Interviewer: What chemical problem does this site pose for a binder?

Designer: The target, the microsporidian protein ECU09_1695, presents helices rich in aromatic and aliphatic side chains beside a loop carrying aspartate and serines. A nanobody has to cover the oily surface while leaving polar groups with partners or water. The structures and outcomes here are all computed, and none reflects a measured affinity.

Interviewer: The target sequence is: MLPESVSNLYKDLRSVACRFKSPAFGSYFLGKVEDDFKDIKLKSCDGKDERAIERYLEEQGKLLDVLKRQTDIYNMFYDDSSWI

The starting nanobody is: EVQLVESGGGLVQPGGSLRLSCAASGFTISSYYMSWVRQAPGKGLEWIGRIDPDGTLNYNPSLKSLVTISRDNSKNTLYLQMNSLRAEDTATYYCARLQIVYENGLPLLEVYWGQGTTVTVSS

Numbering runs sequentially along each chain, without an antibody scheme. What does Y33D do?

Designer: The binder's Tyr33, in CDR1, lies against target Trp83 and Ile84. The variant ranks higher and becomes the working design. Asp33 hydrogen-bonds to target Tyr78, which also meets binder Arg50, Leu98 and Leu109, while both leucines leave target Trp83. Removing the bulky ring may make room for that target tyrosine.

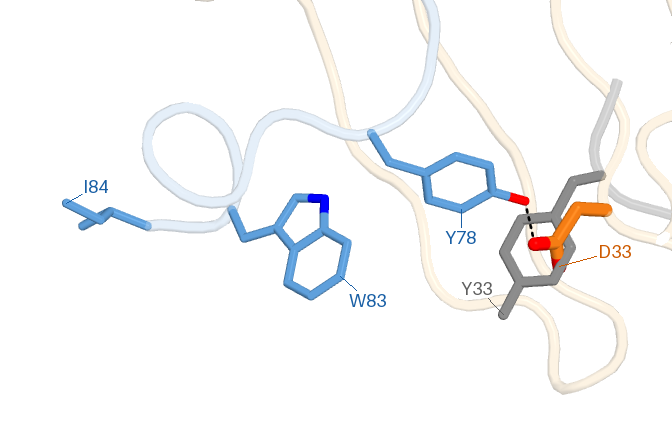
Y33D is shown with the old side chain gray, the new one orange, and target Tyr78, Trp83 and Ile84 blue. Here and below, any dashes link polar atoms that lie close in one sampled model; the text follows the consensus of the predictions, so the two can differ.

Interviewer: How about S35I+N58R?

Designer: Ser35 in CDR1 touches target Phe77, while Asn58 in CDR2 has no consistent partner at this stage. The pair ranks much lower, and the complex has no reliable predicted arrangement. Isoleucine might crowd Phe77, but its effect cannot be separated from that of the arginine.

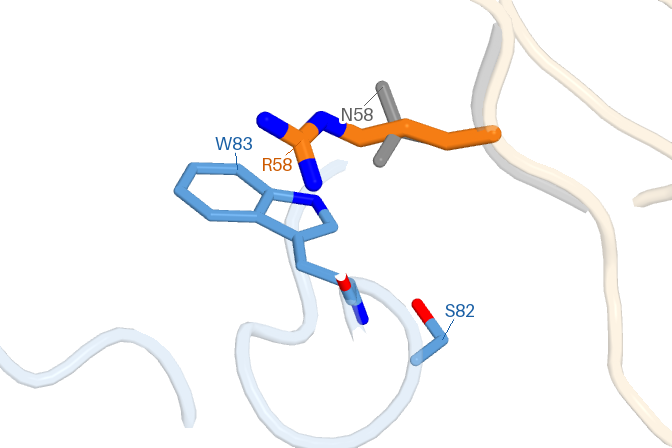
N58R is overlaid on the earlier design's pose, near target Ser82 and Trp83.

Interviewer: What happens with P107V?

Designer: Pro107 in CDR3 rests against target Tyr28 and Phe29, and its backbone hydrogen-bonds to target Tyr74. The change is computed to be strongly unfavorable, leaving the binder's placement uncertain. Proline restricts the backbone, which may help hold the loop in shape in this particular design.

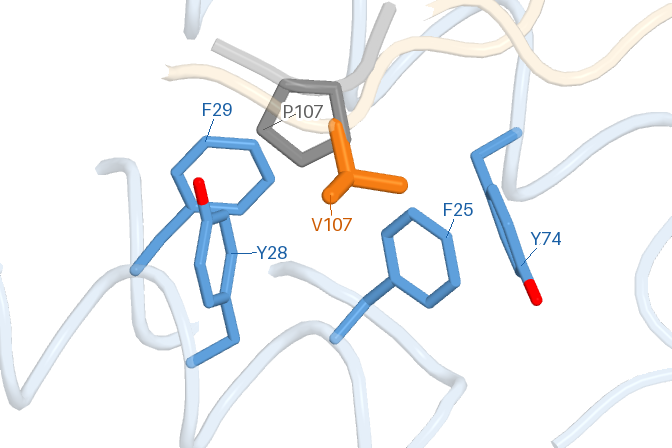
P107V appears with target Phe25, Tyr28, Phe29 and Tyr74.

Interviewer: And R50I+L108I?

Designer: Arg50 in CDR2 hydrogen-bonds to the backbone of target Phe77 and leans on target Tyr78. Leu108 in CDR3 contacts target Gln70. This variant ranks lower. Ile108 keeps the Gln70 contact, but Ile50 only grazes Phe77. The binder also loses the Asp33 hydrogen bond and the contacts of its Ser35 and Ala96 with Phe77. Isoleucine's side chain cannot replace arginine's hydrogen bond, a plausible cause, though neither change is isolated.

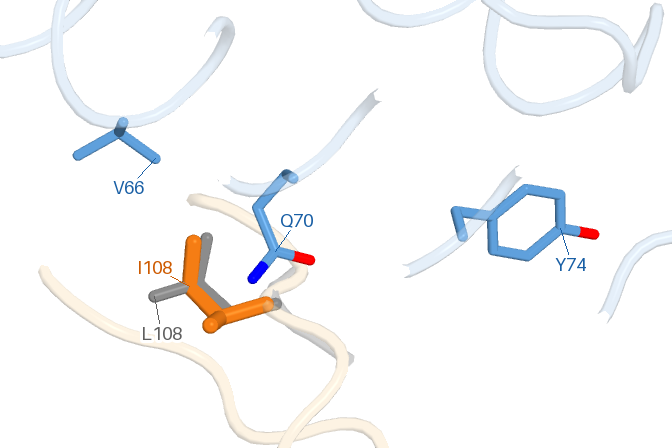
L108I is drawn beside target Val66, Gln70 and Tyr74.

Interviewer: Where does L109Y come out?

Designer: Leu109 in CDR3 sits among target Ile73, Tyr74 and Tyr78, with a backbone hydrogen bond to target Gln70. Tyrosine ranks far lower and yields no dependable structure of the complex. Its size or its hydroxyl could be hard to accommodate in these largely nonpolar surroundings.

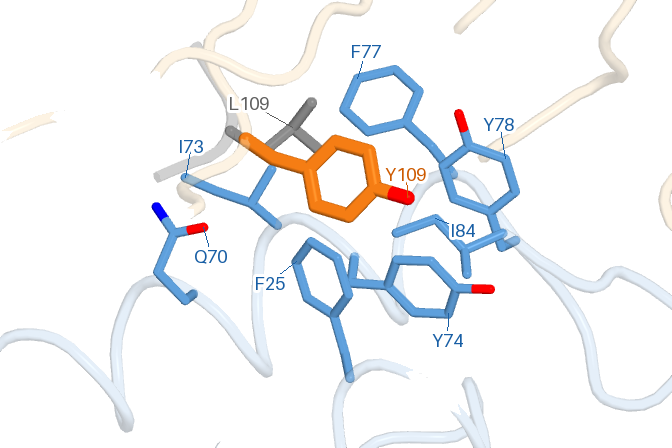
L109Y is shown among target Phe25, Gln70, Ile73, Tyr74, Phe77, Tyr78 and Ile84.

Interviewer: What about L109F?

Designer: It replaces the same leucine, with the same contacts. This change is computed to be favorable and joins Y33D in the working design. Phe109 keeps those contacts and reaches target Phe25 and Phe77 too. Binder Val111 gains target Ile73, while binder Ala96 loses Phe77. The ring seems to fill this aromatic pocket more fully, which suggests that tyrosine's difficulty lies in its hydroxyl.

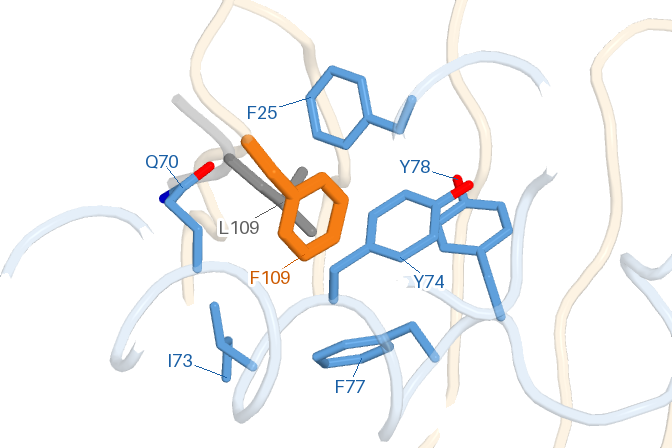
L109F is shown among target Phe25, Gln70, Ile73, Tyr74, Phe77 and Tyr78.

Interviewer: How does R50H+V111Y fare?

Designer: Binder Arg50 still engages the target's Phe77 backbone and Tyr78, and Val111 in CDR3 touches target Ile73 and Phe77. The variant ranks much lower, with no trustworthy placement. Histidine may be too short for arginine's hydrogen bond, or tyrosine too large for valine's space, or both.

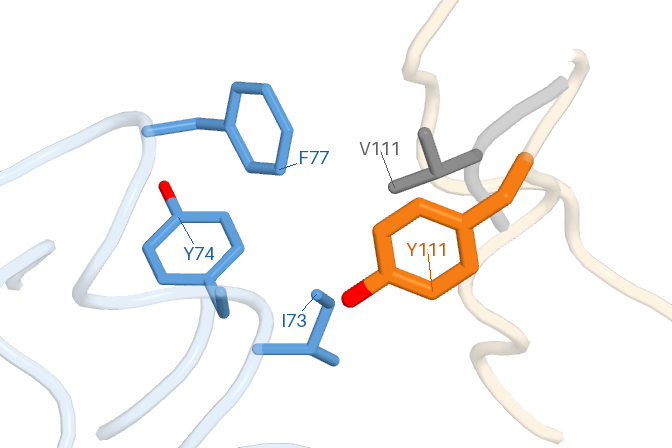
V111Y is laid onto the earlier design's pose, with target Ile73, Tyr74 and Phe77.

Interviewer: What comes of L98Y+L108S?

Designer: Both leucines belong to CDR3, with Leu98 against target Phe77 and Tyr78 and Leu108 against target Gln70. Together the changes are computed to be strongly unfavorable, and the new contacts cannot be read. One adds bulk and the other removes nonpolar surface, so either could disturb the fit.

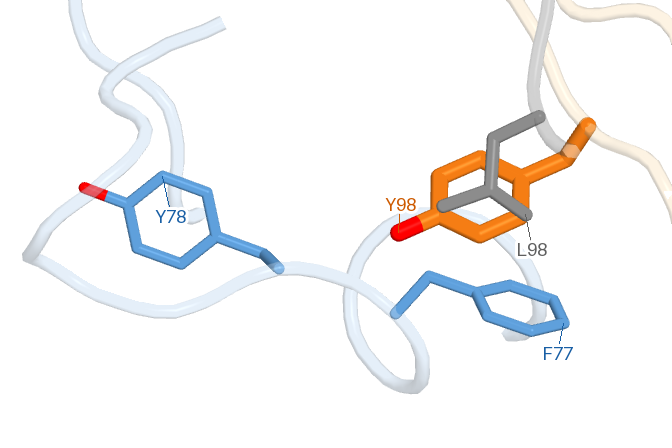
L98Y appears beside target Phe77 and Tyr78.

Interviewer: And L108Q by itself?

Designer: Binder Leu108 has just target Gln70 as a steady partner. Glutamine ranks far lower, and the prediction settles on no clear complex. That modest contact hardly explains so large a drop. Perhaps leucine also shields the neighboring backbone hydrogen bond or supports the loop's shape.

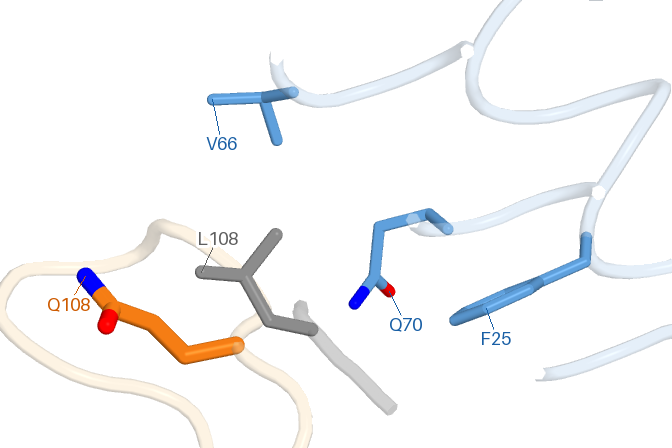
L108Q is superimposed on the earlier design's pose, near target Phe25, Val66 and Gln70.

Interviewer: What does L98Q+P107V give?

Designer: Binder Leu98 contacts target Phe77 and Tyr78, and binder Pro107 now lies against target Phe25 and Tyr28. The pair ranks higher, so both changes enter the working design. Val107 keeps those aromatic partners and adds a backbone hydrogen bond to Tyr28, while Gln98 merely brushes Phe77.

The polar contacts shift as well. Binder Arg50 leaves Phe77 and Tyr78 for a salt bridge with target Asp79, which binder Trp47 also touches. Binder Asn58 hydrogen-bonds to target Ser81, and binder Asp33 loses its bond to Tyr78.

Interviewer: How does that square with P107V alone?

Designer: The surroundings differ, since the binder now has both Gln98 and Phe109. Valine offers a backbone NH and more flexibility than proline, which may pay off only when the rest of the loop sits differently. Neither change in the pair can take the credit alone.

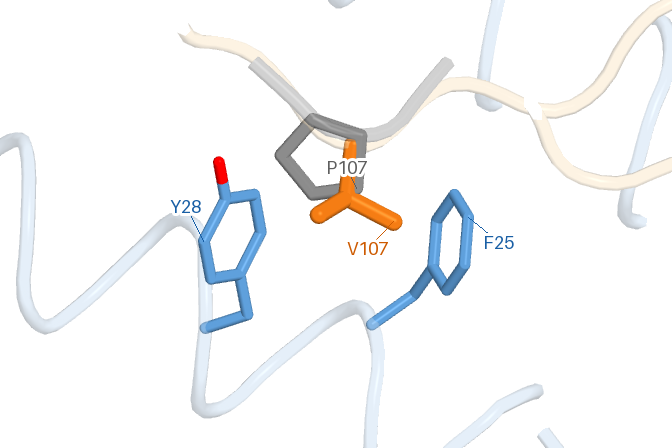
P107V is drawn with target Phe25 and Tyr28.

Interviewer: What is the effect of F109L now?

Designer: Binder Phe109 nestles among target Phe25, Ile73, Tyr74 and Phe77, its backbone bonded to target Gln70. Returning to leucine ranks much lower, with no reliable binding geometry. Leucine serves in the earlier designs, so the altered loop appears to depend more on the larger ring.

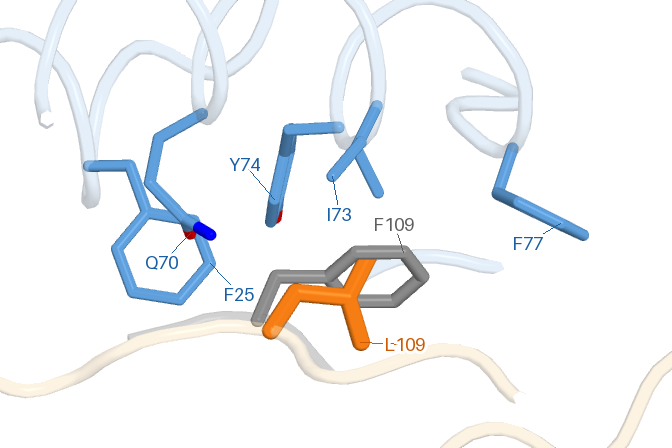
F109L appears among target Phe25, Gln70, Ile73, Tyr74 and Phe77.

Interviewer: And Q99E+F109L?

Designer: Gln99 in CDR3 has no lasting contact with the target, and Phe109 occupies the pocket just described. This variant also ranks far below the working design, its placement unresolved. Losing the ring could account for that, and the added negative charge does not rescue it.

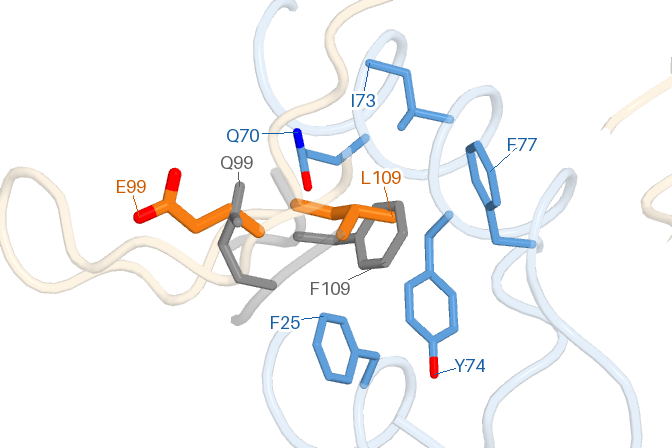
Q99E+F109L is shown with target Phe25, Gln70, Ile73, Tyr74 and Phe77.

Interviewer: How does L108T compare?

Designer: Binder Leu108 still lies against target Gln70. Threonine is computed to be strongly unfavorable. It touches Gln70 too, so the contacts do not explain the result. Taken with glutamine, it suggests that this position prefers leucine's shape and nonpolar character.

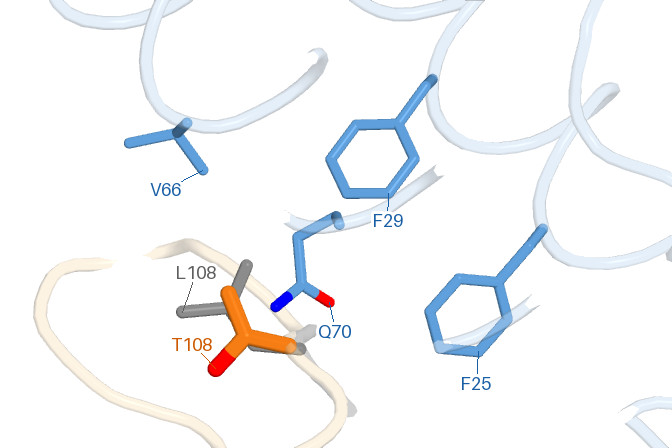
L108T is drawn near target Phe25, Phe29, Val66 and Gln70.

Interviewer: What about S35V?

Designer: The binder's small Ser35 sits against target Phe77. Valine ranks much lower, and no dependable complex emerges. A branched side chain may crowd the ring, or the serine hydroxyl may matter within the nanobody. Either reading fits the earlier variant carrying isoleucine here.

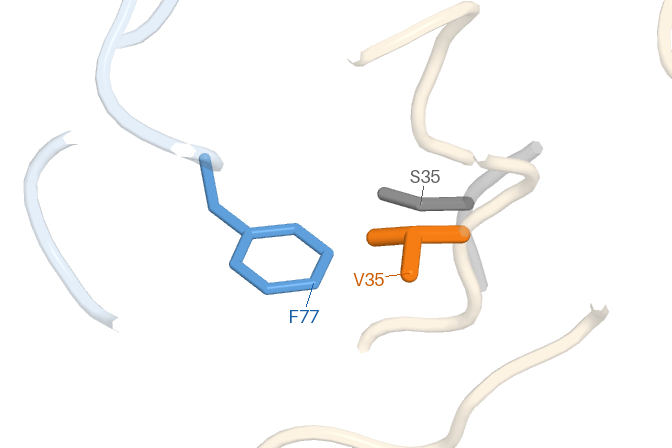
S35V appears beside target Phe77.

Interviewer: Where does V111F land?

Designer: Binder Val111 contacts target Ile73 and Phe77. The change is computed to be highly unfavorable, leaving the interface undefined. Phenylalanine is nonpolar like valine, so size is the likelier obstacle, in keeping with the variant containing tyrosine at this position.

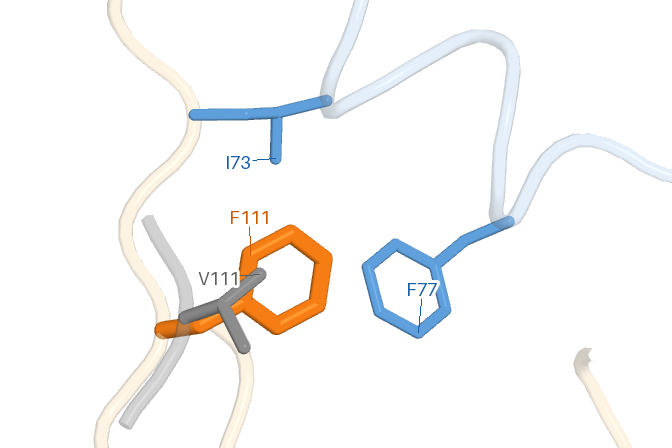
V111F is shown with target Ile73 and Phe77.

Interviewer: What happens with F109Y?

Designer: The ring of binder Phe109 meets target Phe25, Ile73, Tyr74 and Phe77. Tyrosine ranks far lower, and its contacts cannot be assigned with confidence. The only addition is a hydroxyl, which probably clashes or becomes buried without a hydrogen-bonding partner.

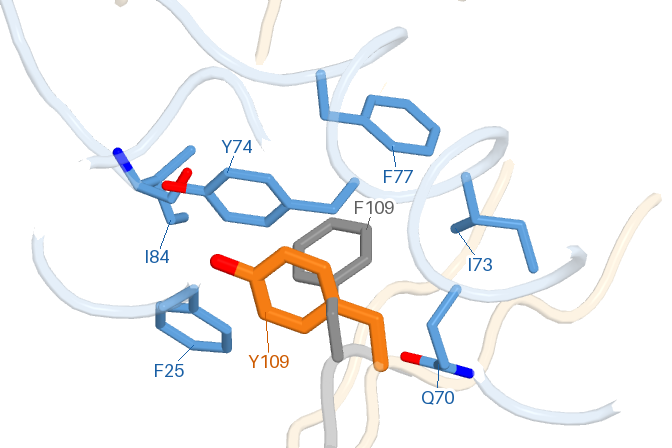
F109Y is drawn among target Phe25, Gln70, Ile73, Tyr74, Phe77 and Ile84.

Interviewer: And N58K+F109I?

Designer: Binder Asn58 hydrogen-bonds to target Ser81, while binder Phe109 fills its aromatic pocket. The pair ranks much lower, without a credible docked arrangement. Lysine may be too long for that hydrogen bond, and isoleucine lacks the ring's broad face, but their shares of the loss are unknown.

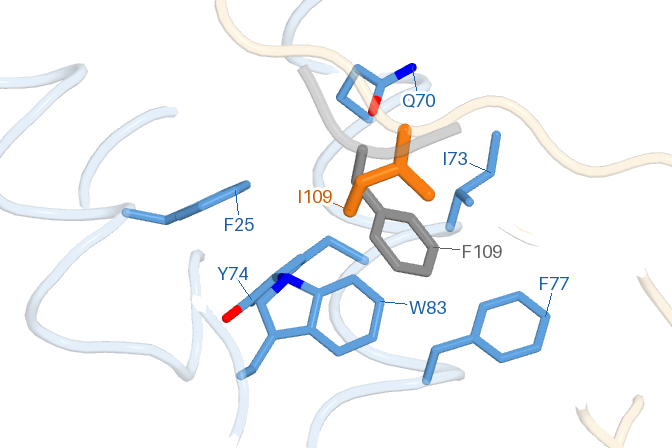
F109I appears with target Phe25, Gln70, Ile73, Tyr74, Phe77 and Trp83.

Interviewer: Which design comes out best overall?

Designer: The one carrying Y33D+L98Q+P107V+L109F. It ranks far higher than the start, and its interface is predicted with confidence.

Its sequence is: EVQLVESGGGLVQPGGSLRLSCAASGFTISSYDMSWVRQAPGKGLEWIGRIDPDGTLNYNPSLKSLVTISRDNSKNTLYLQMNSLRAEDTATYYCARQQIVYENGLVLFEVYWGQGTTVTVSS

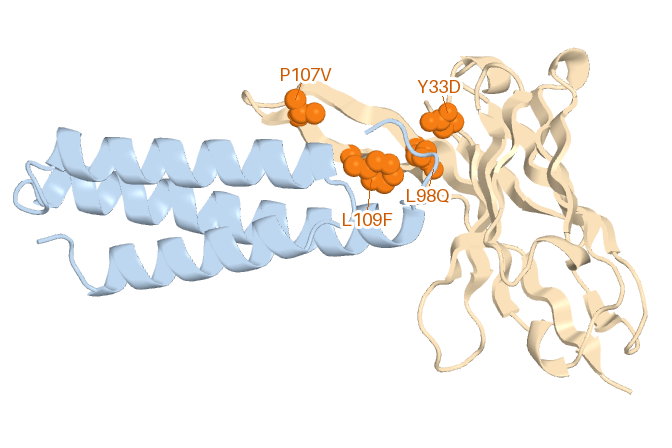
The final complex shows the target in pale blue and the binder in pale orange, with side chains that differ from the start as orange spheres.

Interviewer: So what does this target want from a binder?

Designer: The predictions favor a closely fitted, mostly nonpolar CDR3 over the helices. The clearest preference is for phenylalanine at binder position 109, among target Phe25, Ile73, Tyr74 and Phe77, with a backbone hydrogen bond to target Gln70. Leucine is favored at 108 and a compact valine at 111. Binder Val107 covers target Phe25 and Tyr28, though it is favored only in the company of Gln98 and Phe109.

Target Phe77 is further enclosed by binder Ser35, Val37, Trp47, Ala96 and Trp113. At the polar edge, binder Arg50 pairs with target Asp79 and joins binder Asn58 in hydrogen-bonding to target Ser81, although neither is ever changed alone. Binder Asp33 helps when introduced but has no steady contact in the final interface.

On the binder, the predictions argue against tyrosine or a return to an aliphatic residue at 109, polar replacements at 108, aromatic bulk at 111 and branched side chains at 35. Hydrophobic as this site is, they favor side chains matched to the available space over simply larger or oilier ones.